Engineer: The target is UPF0122 protein GX752_08210 from Clostridium sp.: MEKTLKISLLMDLYGPLLTDKQRDVLDQYYNLDLSLSEIAENQKTSRQGVHDIVRRTYNNLIDYEDKLNLLEKLIKKEKVKKRLIKELTSKNYDLNNITKQINEL

The starting antibody Fv, numbered sequentially along each chain, is: VH: QVQLQQSRAELARPGASVKMSCKASGYTSKSSLIQWVKQRPGQALEWIGYIGTGYGGPKNNQKFKDKATLTADKSSSTAYMQLSSLTSDDSAVYYCARRLYMKEYWGQGTTLTVSS VL: DIVLTQSPAILSVTPGDSVSLSCRASQSIDELLHWYQQRSHESPRLLITYVFLSQSGIPSRFSGNGSGTDFTLNINSVETEDFGMYFCQQANKGSVTFGGGTKLEIK

The two are predicted to dock like this:
């Protein structure tokens, strides 16, 4: 998974665990593609302070995913859902296979 | 319920300026990135830019850099867009939209009519 | 600037038909590609985010796929409520672009 896509998904999933400042800084850095200096001006803080927030918050998001696996579970859920829809629209679906796939959720 | 309430329809003359608002109500955002979008009748959506209601920091589409000025007021959770030097090409519906984690919310739109 | 080209511009179908709507980017994007529905006289509604992730409450007949420059919105067994405009959007590296749209209309 591309780093940019992964970070956007992690920010969507774990955003409620971040402070307002952490979300605002990451939004500007990853979503708006602003420089550290531009963000520092917007946040009325130093460039090094912004860099520290970006680094620490990124590491927090990785740690949350390592512990909670919300992104992994989301991708698995979508994969299983696609397989179930495909099988249920077939002419000869198998209830045992459908049950097995539901139990993977 | 999260809602984005936009200001009323505007009628303006060429050369004038107007300022529209987009207020978040219900579920409060601690910070929010509001996008502004233009749609002329029967036309595609055009992105105008982003503004953060918590930190200001606008980012504009270059096409709109001299047309639209995006600002925000954190205390009221309100984003503003000022359109300047109006022409008939500025007649459109203007939407604000806000992404909150995995969900996205759209305002009802503000219709601007520019006529002589 | 990234240009999104949607095709066809108009897609005329009978309810029950299955259709695919195309969105092509002028350069590779990092799957930060989203699909919107807009019914007549309504605000746009986000249907699918990140190419394939359905929004809550979106019927299972909607699905998305693609990568790189080529993206597709699929509607299996179109229902009467599905008629309207569909837009793709890319939001990569601080730039946002919408496609020109595909009108899905009753045949």
């Amino acid at each position: 998974m591309e780093k940019t896509l992964k970070i956007s998904l992690l920010m969507d999933l774990y955003g409620p665990l971040l402070t307002d400042k952490q979300r605002d800084v990451l939004d500007q850095y990853y979503n708006l593609d602003l420089s550290l200096s531009e963000i520092a001006e917007n946040q009325k803080t130093s460039r090094q302070g912004v860099h520290d927030i970006v680094r620490r918050t990124y590491n927090n998001l990785i740690d949350y995913e390592d512990k909670l696996n919300l992104l992994e579970k989301l991708i698995k859920k979508e994969k299983v859902k696609k397989r179930l829809i495909k099988e249920l629209t077939s002419k000869n679906y198998d209830l045992n296979n459908i049950t097995k796939q539901i139990n993977e959720l | 319920q999260v809602q984005l309430q936009q200001s009323r329809a505007e009628l303006a003359r060429p050369g004038a300026s107007v300022k529209m608002s987009c207020k978040a109500s219900g579920y409060t955002s601690k910070s929010s990135l509001i996008q502004w979008v233009k749609q002329r009748p029967g036309q595609a959506l055009e992105w105008i830019g982003y503004i953060g209601t918590g930190y200001g920091g606008p980012k504009n589409n270059q096409k709109f850099k001299d047309k639209a000025t995006l600002t925000a007021d954190k205390s009221s959770s309100t984003a503003y867009m000022q359109l300047s030097s109006l022409t008939s090409d500025d007649s459109a519906v203007y939407y604000c939209a806000r992404r909150l984690y995995m969900k996205e919310y759209w305002g009802q739109g503000t219709t601007l009519t520019v006529s002589s | 600037d990234i240009v999104l080209t949607q095709s066809p511009a108009i897609l005329s179908v009978t309810p029950g038909d299955s259709v695919s709507l195309s969105c092509r980017a002028s350069q590779s994007i990092d799957e930060l590609l989203h699909w919107y529905q807009q019914r007549s006289h309504e605000s746009p509604r986000l249907l699918i985010t990140y190419v394939f992730l359905s929004q809550s409450g979106i019927p299972s007949r909607f699905s998305g796929n693609g990568s790189g420059t080529d993206f597709t919105l699929n509607i299996n067994s179109v229902e009467t409520e599905d008629f309207g405009m569909y837009f793709c959007q890319q939001a990569n590296k601080g730039s946002v672009t919408f496609g020109g749209g595909t009108k899905l209309e009753i045949k």

Analyst: Every structure and binding effect here is predicted, and none is measured.

Engineer: Label light-chain G94Y as a gain, a loss or neutral for binding.

Analyst: A large predicted loss. Gly94 in CDR-L3 makes a backbone-to-backbone hydrogen bond with target Asn31, whereas tyrosine finds no lasting contact. Light-chain Tyr50 also stops packing against target Asp12. Perhaps the bulky ring fits poorly here.

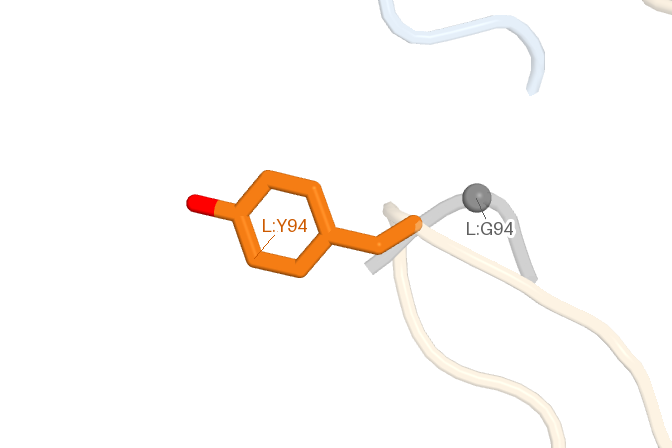
Light-chain G94Y, with the old binder overlaid on the new pose, the old residue gray, the new orange, and no target residue (otherwise blue) near enough to draw. These views use one predicted model apiece and draw its polar contacts as dashes; the text goes by what most predictions agree on, which may be fewer bonds.

Engineer: Might heavy-chain G57Y with light-chain Y50L/F52H/L53I bind more poorly?

Analyst: Yes, much poorer binding is expected. Tyr57 reaches target Leu34 and Asn42, but in CDR-L2, Leu50 gives up tyrosine's contact with target Ser8 and hydrogen bond to Asp12, and His52 only grazes Glu78. Those losses may matter, though no substitution is isolated.

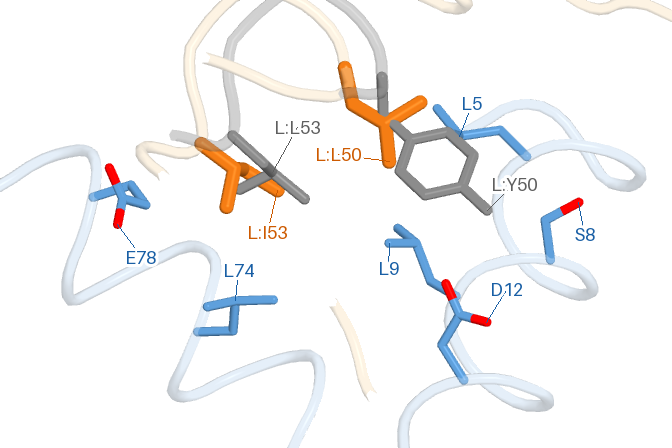
Light-chain Y50L/L53I with target Leu5, Ser8, Leu9, Asp12, Leu74 and Glu78.

Engineer: Would heavy-chain S31K be a stronger or weaker candidate?

Analyst: Far weaker, by prediction. Ser31 in CDR-H1 hydrogen-bonds to target Asp24, while lysine settles on nothing, and heavy-chain Lys59 loses its hydrogen bond to the backbone of target Leu32. A short hydroxyl seems to suit this spot better than a long, positive side chain.

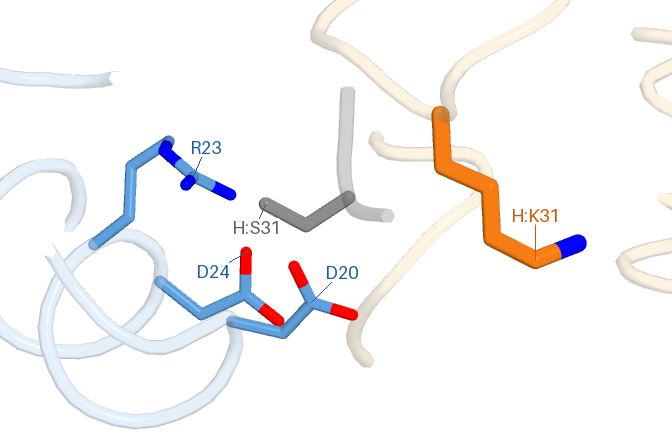
Heavy-chain S31K with target Asp20, Arg23 and Asp24.

Engineer: Is heavy-chain L33D a gain, a loss or neutral?

Analyst: A predicted loss. Leu33 lies against target Leu32. Aspartate trades that hydrophobic contact for likely repulsion from target Asp24 and Asp27, and the heavy-chain Lys59 hydrogen bond goes again.

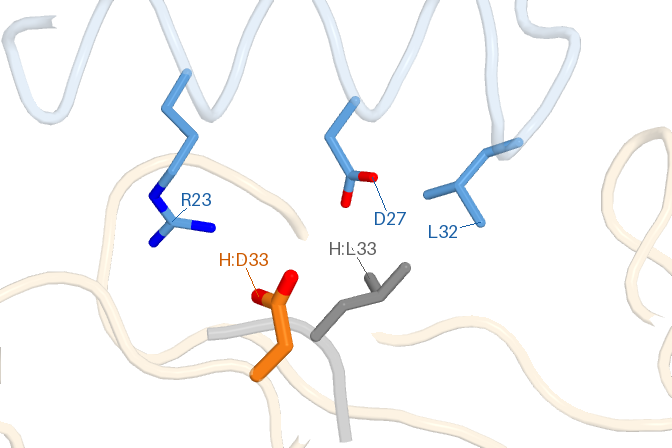
Heavy-chain L33D with target Arg23, Asp27 and Leu32.

Engineer: Might heavy-chain G57A weaken binding?

Analyst: No, it is expected to bind better. Gly57 in CDR-H2 only skims target Leu32 and Asn42. Alanine rests against Asn42, and heavy-chain Tyr55 gains that contact too, suggesting that a methyl group fills a small gap. This variant becomes the template.

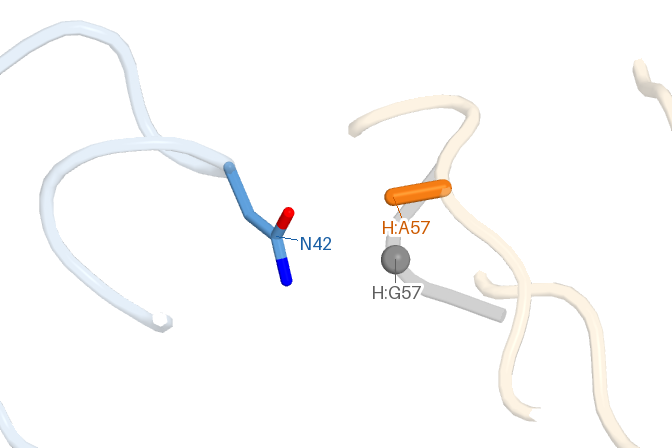
Heavy-chain G57A with target Asn42.

Engineer: Would light-chain D30E make a stronger or weaker candidate?

Analyst: Neither, it is predicted to be about equivalent. The longer side chain in CDR-L1 touches target Glu2 but still puts two negative charges close together. The template keeps Asp30.

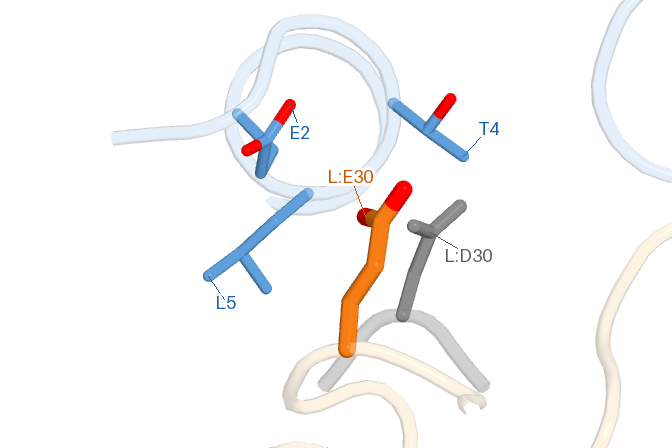
Light-chain D30E with target Glu2, Thr4 and Leu5.

Engineer: How would you label heavy-chain Y101G/M102L with light-chain D30S/G94L?

Analyst: Neutral in the prediction, so the template stays. In CDR-H3, Gly101 gives up tyrosine's packing against target Asp12, Gly15 and Pro16, while Leu102 maintains contact with Asp12. Leu94 loses the bond to target Asn31. Ser30 removes the like charge near target Glu2, which might compensate, but the contacts don't really explain this tolerance.

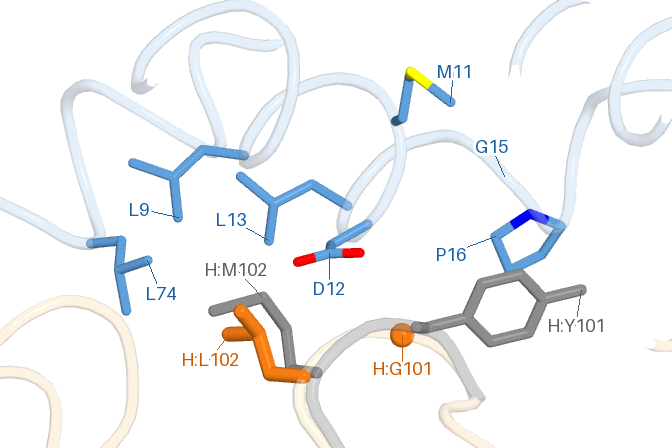
Heavy-chain Y101G/M102L with target Leu9, Met11, Asp12, Leu13, Gly15, Pro16 and Leu74.

Engineer: Might heavy-chain Y55E bind more poorly?

Analyst: Yes, far more poorly, according to the prediction. The Tyr55 ring in CDR-H2 covers target Asp24, Gln28 and Asn42, whereas glutamate only brushes Lys21 and Asp24. It probably offers too little surface and an unwelcome charge beside Asp24.

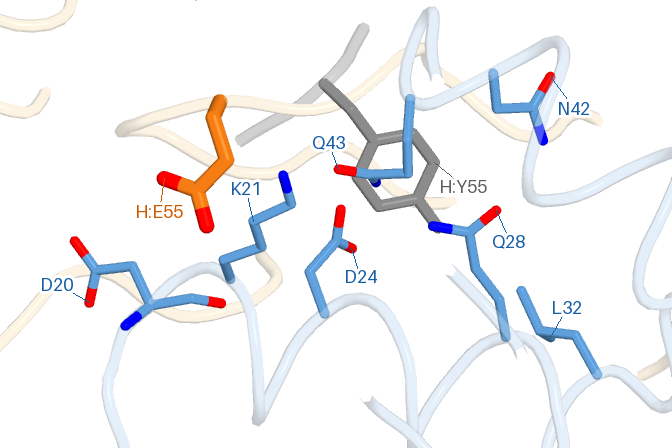
Heavy-chain Y55E with target Asp20, Lys21, Asp24, Gln28, Leu32, Asn42 and Gln43.

Engineer: Would heavy-chain A57M with light-chain L32W/F52V/L53S be stronger or weaker?

Analyst: Much weaker, by prediction. In the template, Ala57 meets target Asn42, light-chain Leu32 meets target Leu5, and Leu53 meets target Leu74 and Glu78. The variant cannot be placed reliably, so its contacts offer no explanation.

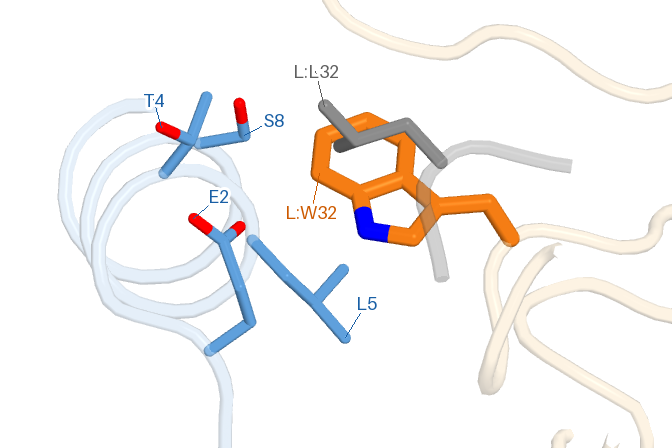
Light-chain L32W with target Glu2, Thr4, Leu5 and Ser8.

Engineer: Gain, loss or neutral for heavy-chain Y50R/Y55R/K59D/M102G?

Analyst: A large predicted loss. Arg50 still lies against target Leu32, but Asp59 loses lysine's bond to that residue's backbone. Arg55 scarcely reaches target Asn42, and Gly102 hardly meets Asp12. With so many contacts weakened together, no single substitution takes the blame.

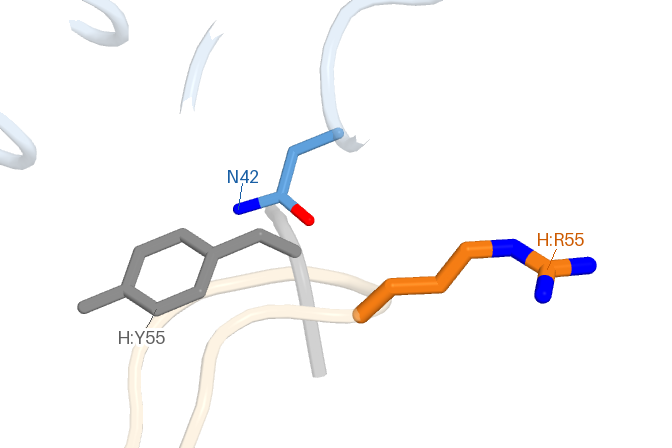
Heavy-chain Y55R with target Asn42, the old binder overlaid on the new pose.

Engineer: Might heavy-chain S29R reduce binding?

Analyst: No, similar binding is expected. In CDR-H1, serine's hydrogen bond to target Asp20 becomes a salt bridge, but arginine also approaches target Arg23. Attraction and repulsion may cancel. The template keeps Ser29.

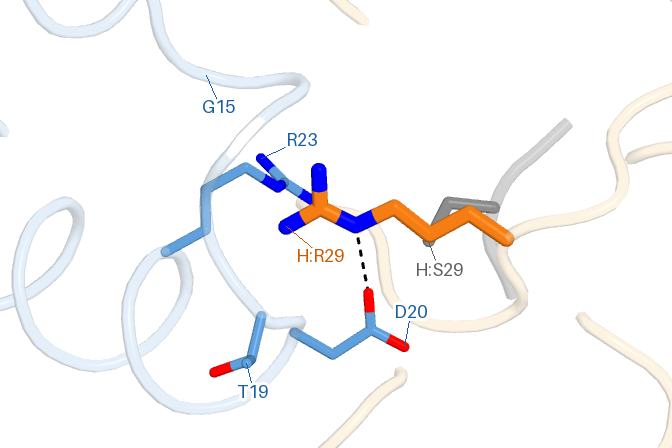
Heavy-chain S29R with target Gly15, Thr19, Asp20 and Arg23.

Engineer: Is heavy-chain Y55H/K59R with light-chain L53M/N92V a stronger or weaker candidate?

Analyst: Far weaker, as modelled. Arg59 preserves the bond to target Leu32, and Met53 contacts target Leu9 and Leu74. But His55 no longer reaches target Asn42, and heavy-chain Tyr101 slips off Asp12. This fits a preference for tyrosine at 55 without proving it.

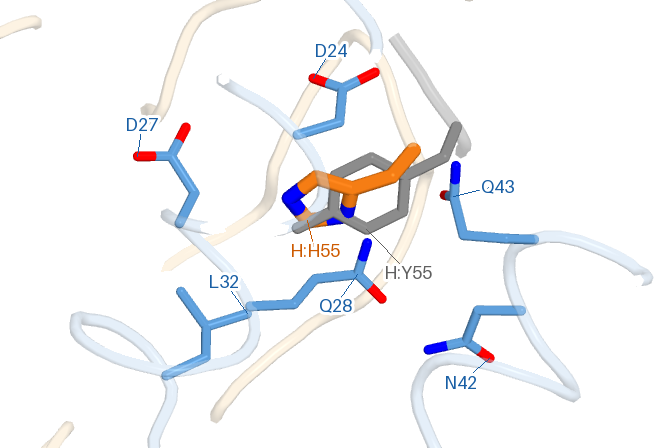
Heavy-chain Y55H with target Asp24, Asp27, Gln28, Leu32, Asn42 and Gln43.

Engineer: What label fits heavy-chain S29T/L33W/G54K with light-chain Y50D?

Analyst: A large predicted loss, with no trustworthy pose from which to read new contacts. Light-chain Tyr50 normally spans target Leu5, Ser8, Leu9 and Asp12. Aspartate would plausibly suit neither the leucines nor the acid, but the other substitutions may contribute.

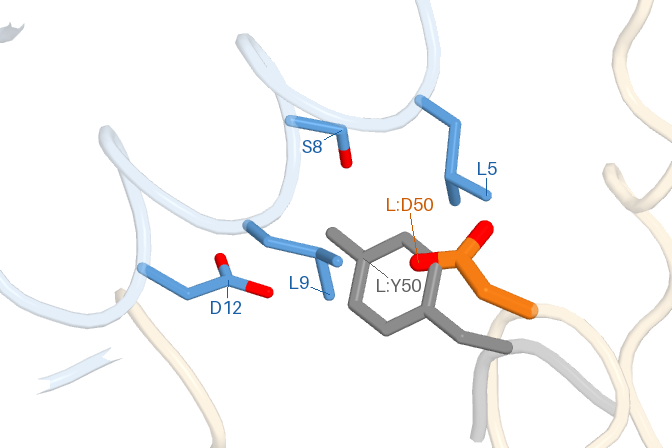
Light-chain Y50D with target Leu5, Ser8, Leu9 and Asp12.

Engineer: Might heavy-chain S32L with light-chain D30S/E31M/G94S bind more poorly?

Analyst: No, binding is expected to be similar, and the template stands. Heavy-chain position 32 still has no stable partner, Ser30 removes the like charge near target Glu2, and Met31 keeps the contact with target Leu5. Ser94 exchanges the bond to target Asn31 for packing against Asp33, so that bond again appears dispensable in combination.

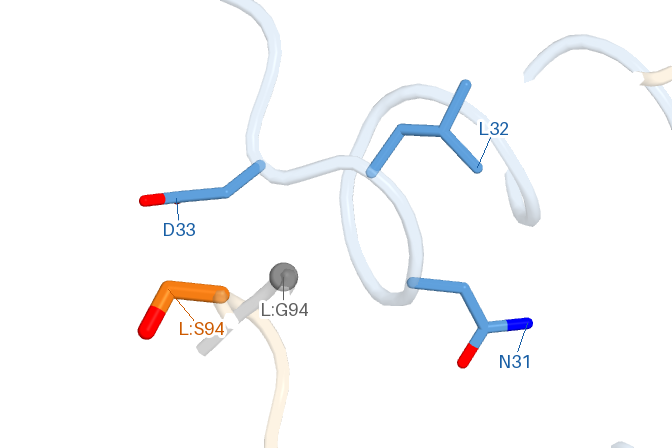
Light-chain G94S with target Asn31, Leu32 and Asp33.

Engineer: Would heavy-chain K30T with light-chain L32F/L53I/N92R be stronger or weaker?

Analyst: Stronger, by prediction, and this step updates the template with all four. Phe32 in CDR-L1 covers target Thr4 as well as Leu5, and light-chain Lys93 gains contact with target Asp33. Thr30 only grazes target Asp20, Ile53 keeps Leu74 but leaves Glu78, and Arg92 has no regular partner. Light-chain Tyr50 even loses its hydrogen bond to target Asp12. The broader ring at 32 may help, but its effect isn't isolated.

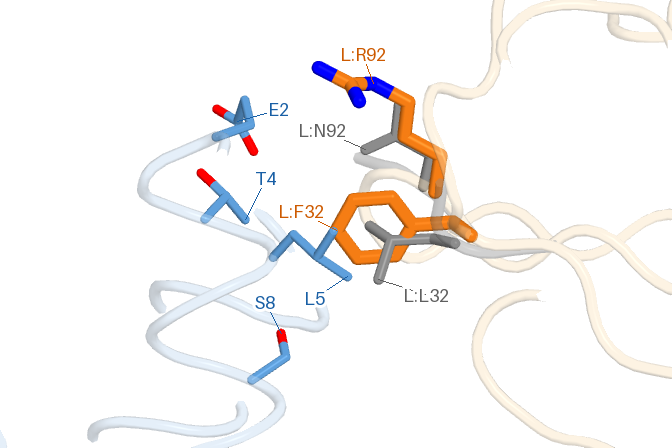
Light-chain L32F/N92R with target Glu2, Thr4, Leu5 and Ser8.

Engineer: Label heavy-chain L33I/K59Y/R99K with light-chain F32V as gain, loss or neutral.

Analyst: A large predicted loss. Lys99 retains arginine's salt bridge to target Asp12, and Tyr59 swaps a hydrogen bond for packing against target Leu32, Leu34 and Asn42. But Ile33 leaves target Leu32, and Val32 only skims Thr4, Leu5 and Ser8. The pose shifts and the hydrogen bonds around target Asp20 and Asp24 rearrange. The new contacts apparently don't repay those lost.

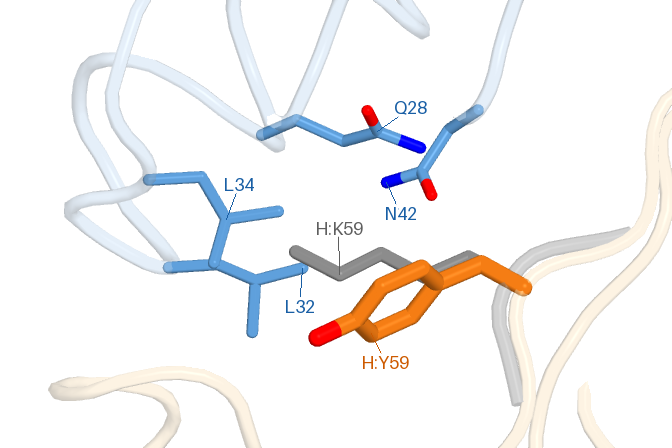
Heavy-chain K59Y with target Gln28, Leu32, Leu34 and Asn42, the old binder overlaid on the new pose.

Engineer: Which design comes out best overall?

Analyst: The template carrying heavy-chain K30T/G57A and light-chain L32F/L53I/N92R. It has a confidently modelled interface and is predicted to bind better than the start.

Its sequence is: VH: QVQLQQSRAELARPGASVKMSCKASGYTSTSSLIQWVKQRPGQALEWIGYIGTGYGAPKNNQKFKDKATLTADKSSSTAYMQLSSLTSDDSAVYYCARRLYMKEYWGQGTTLTVSS VL: DIVLTQSPAILSVTPGDSVSLSCRASQSIDEFLHWYQQRSHESPRLLITYVFISQSGIPSRFSGNGSGTDFTLNINSVETEDFGMYFCQQARKGSVTFGGGTKLEIK

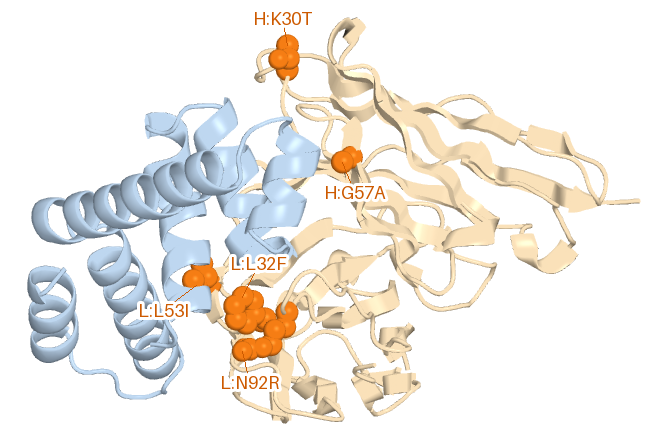
The final complex, with the target pale blue, the binder pale orange and side chains that differ from the start as orange spheres.

Engineer: What does this target want from a binder?

Analyst: On the heavy chain, the predictions favor a small hydroxyl at 31 for target Asp24, leucine at 33 against target Leu32, tyrosine at 55 across Asp24, Gln28 and Asn42, and alanine at 57 beside Asn42. The best design also keeps heavy-chain Tyr50 and Lys59 at target Leu32, and Arg99 paired with Asp12, though none is tested alone.

On the light chain, they favor hydrophobic cover for target Thr4, Leu5, Leu9 and Leu74, supplied by Phe32, Tyr50 and Ile53, with evidence only from combined substitutions. Heavy-chain 29 and light-chain 30 appear more forgiving.

They argue against acids at heavy-chain 33 or 55, lysine at heavy-chain 31 and tyrosine at light-chain 94. Despite the target's many acidic residues, close fit seems to count for more than simply adding positive charge.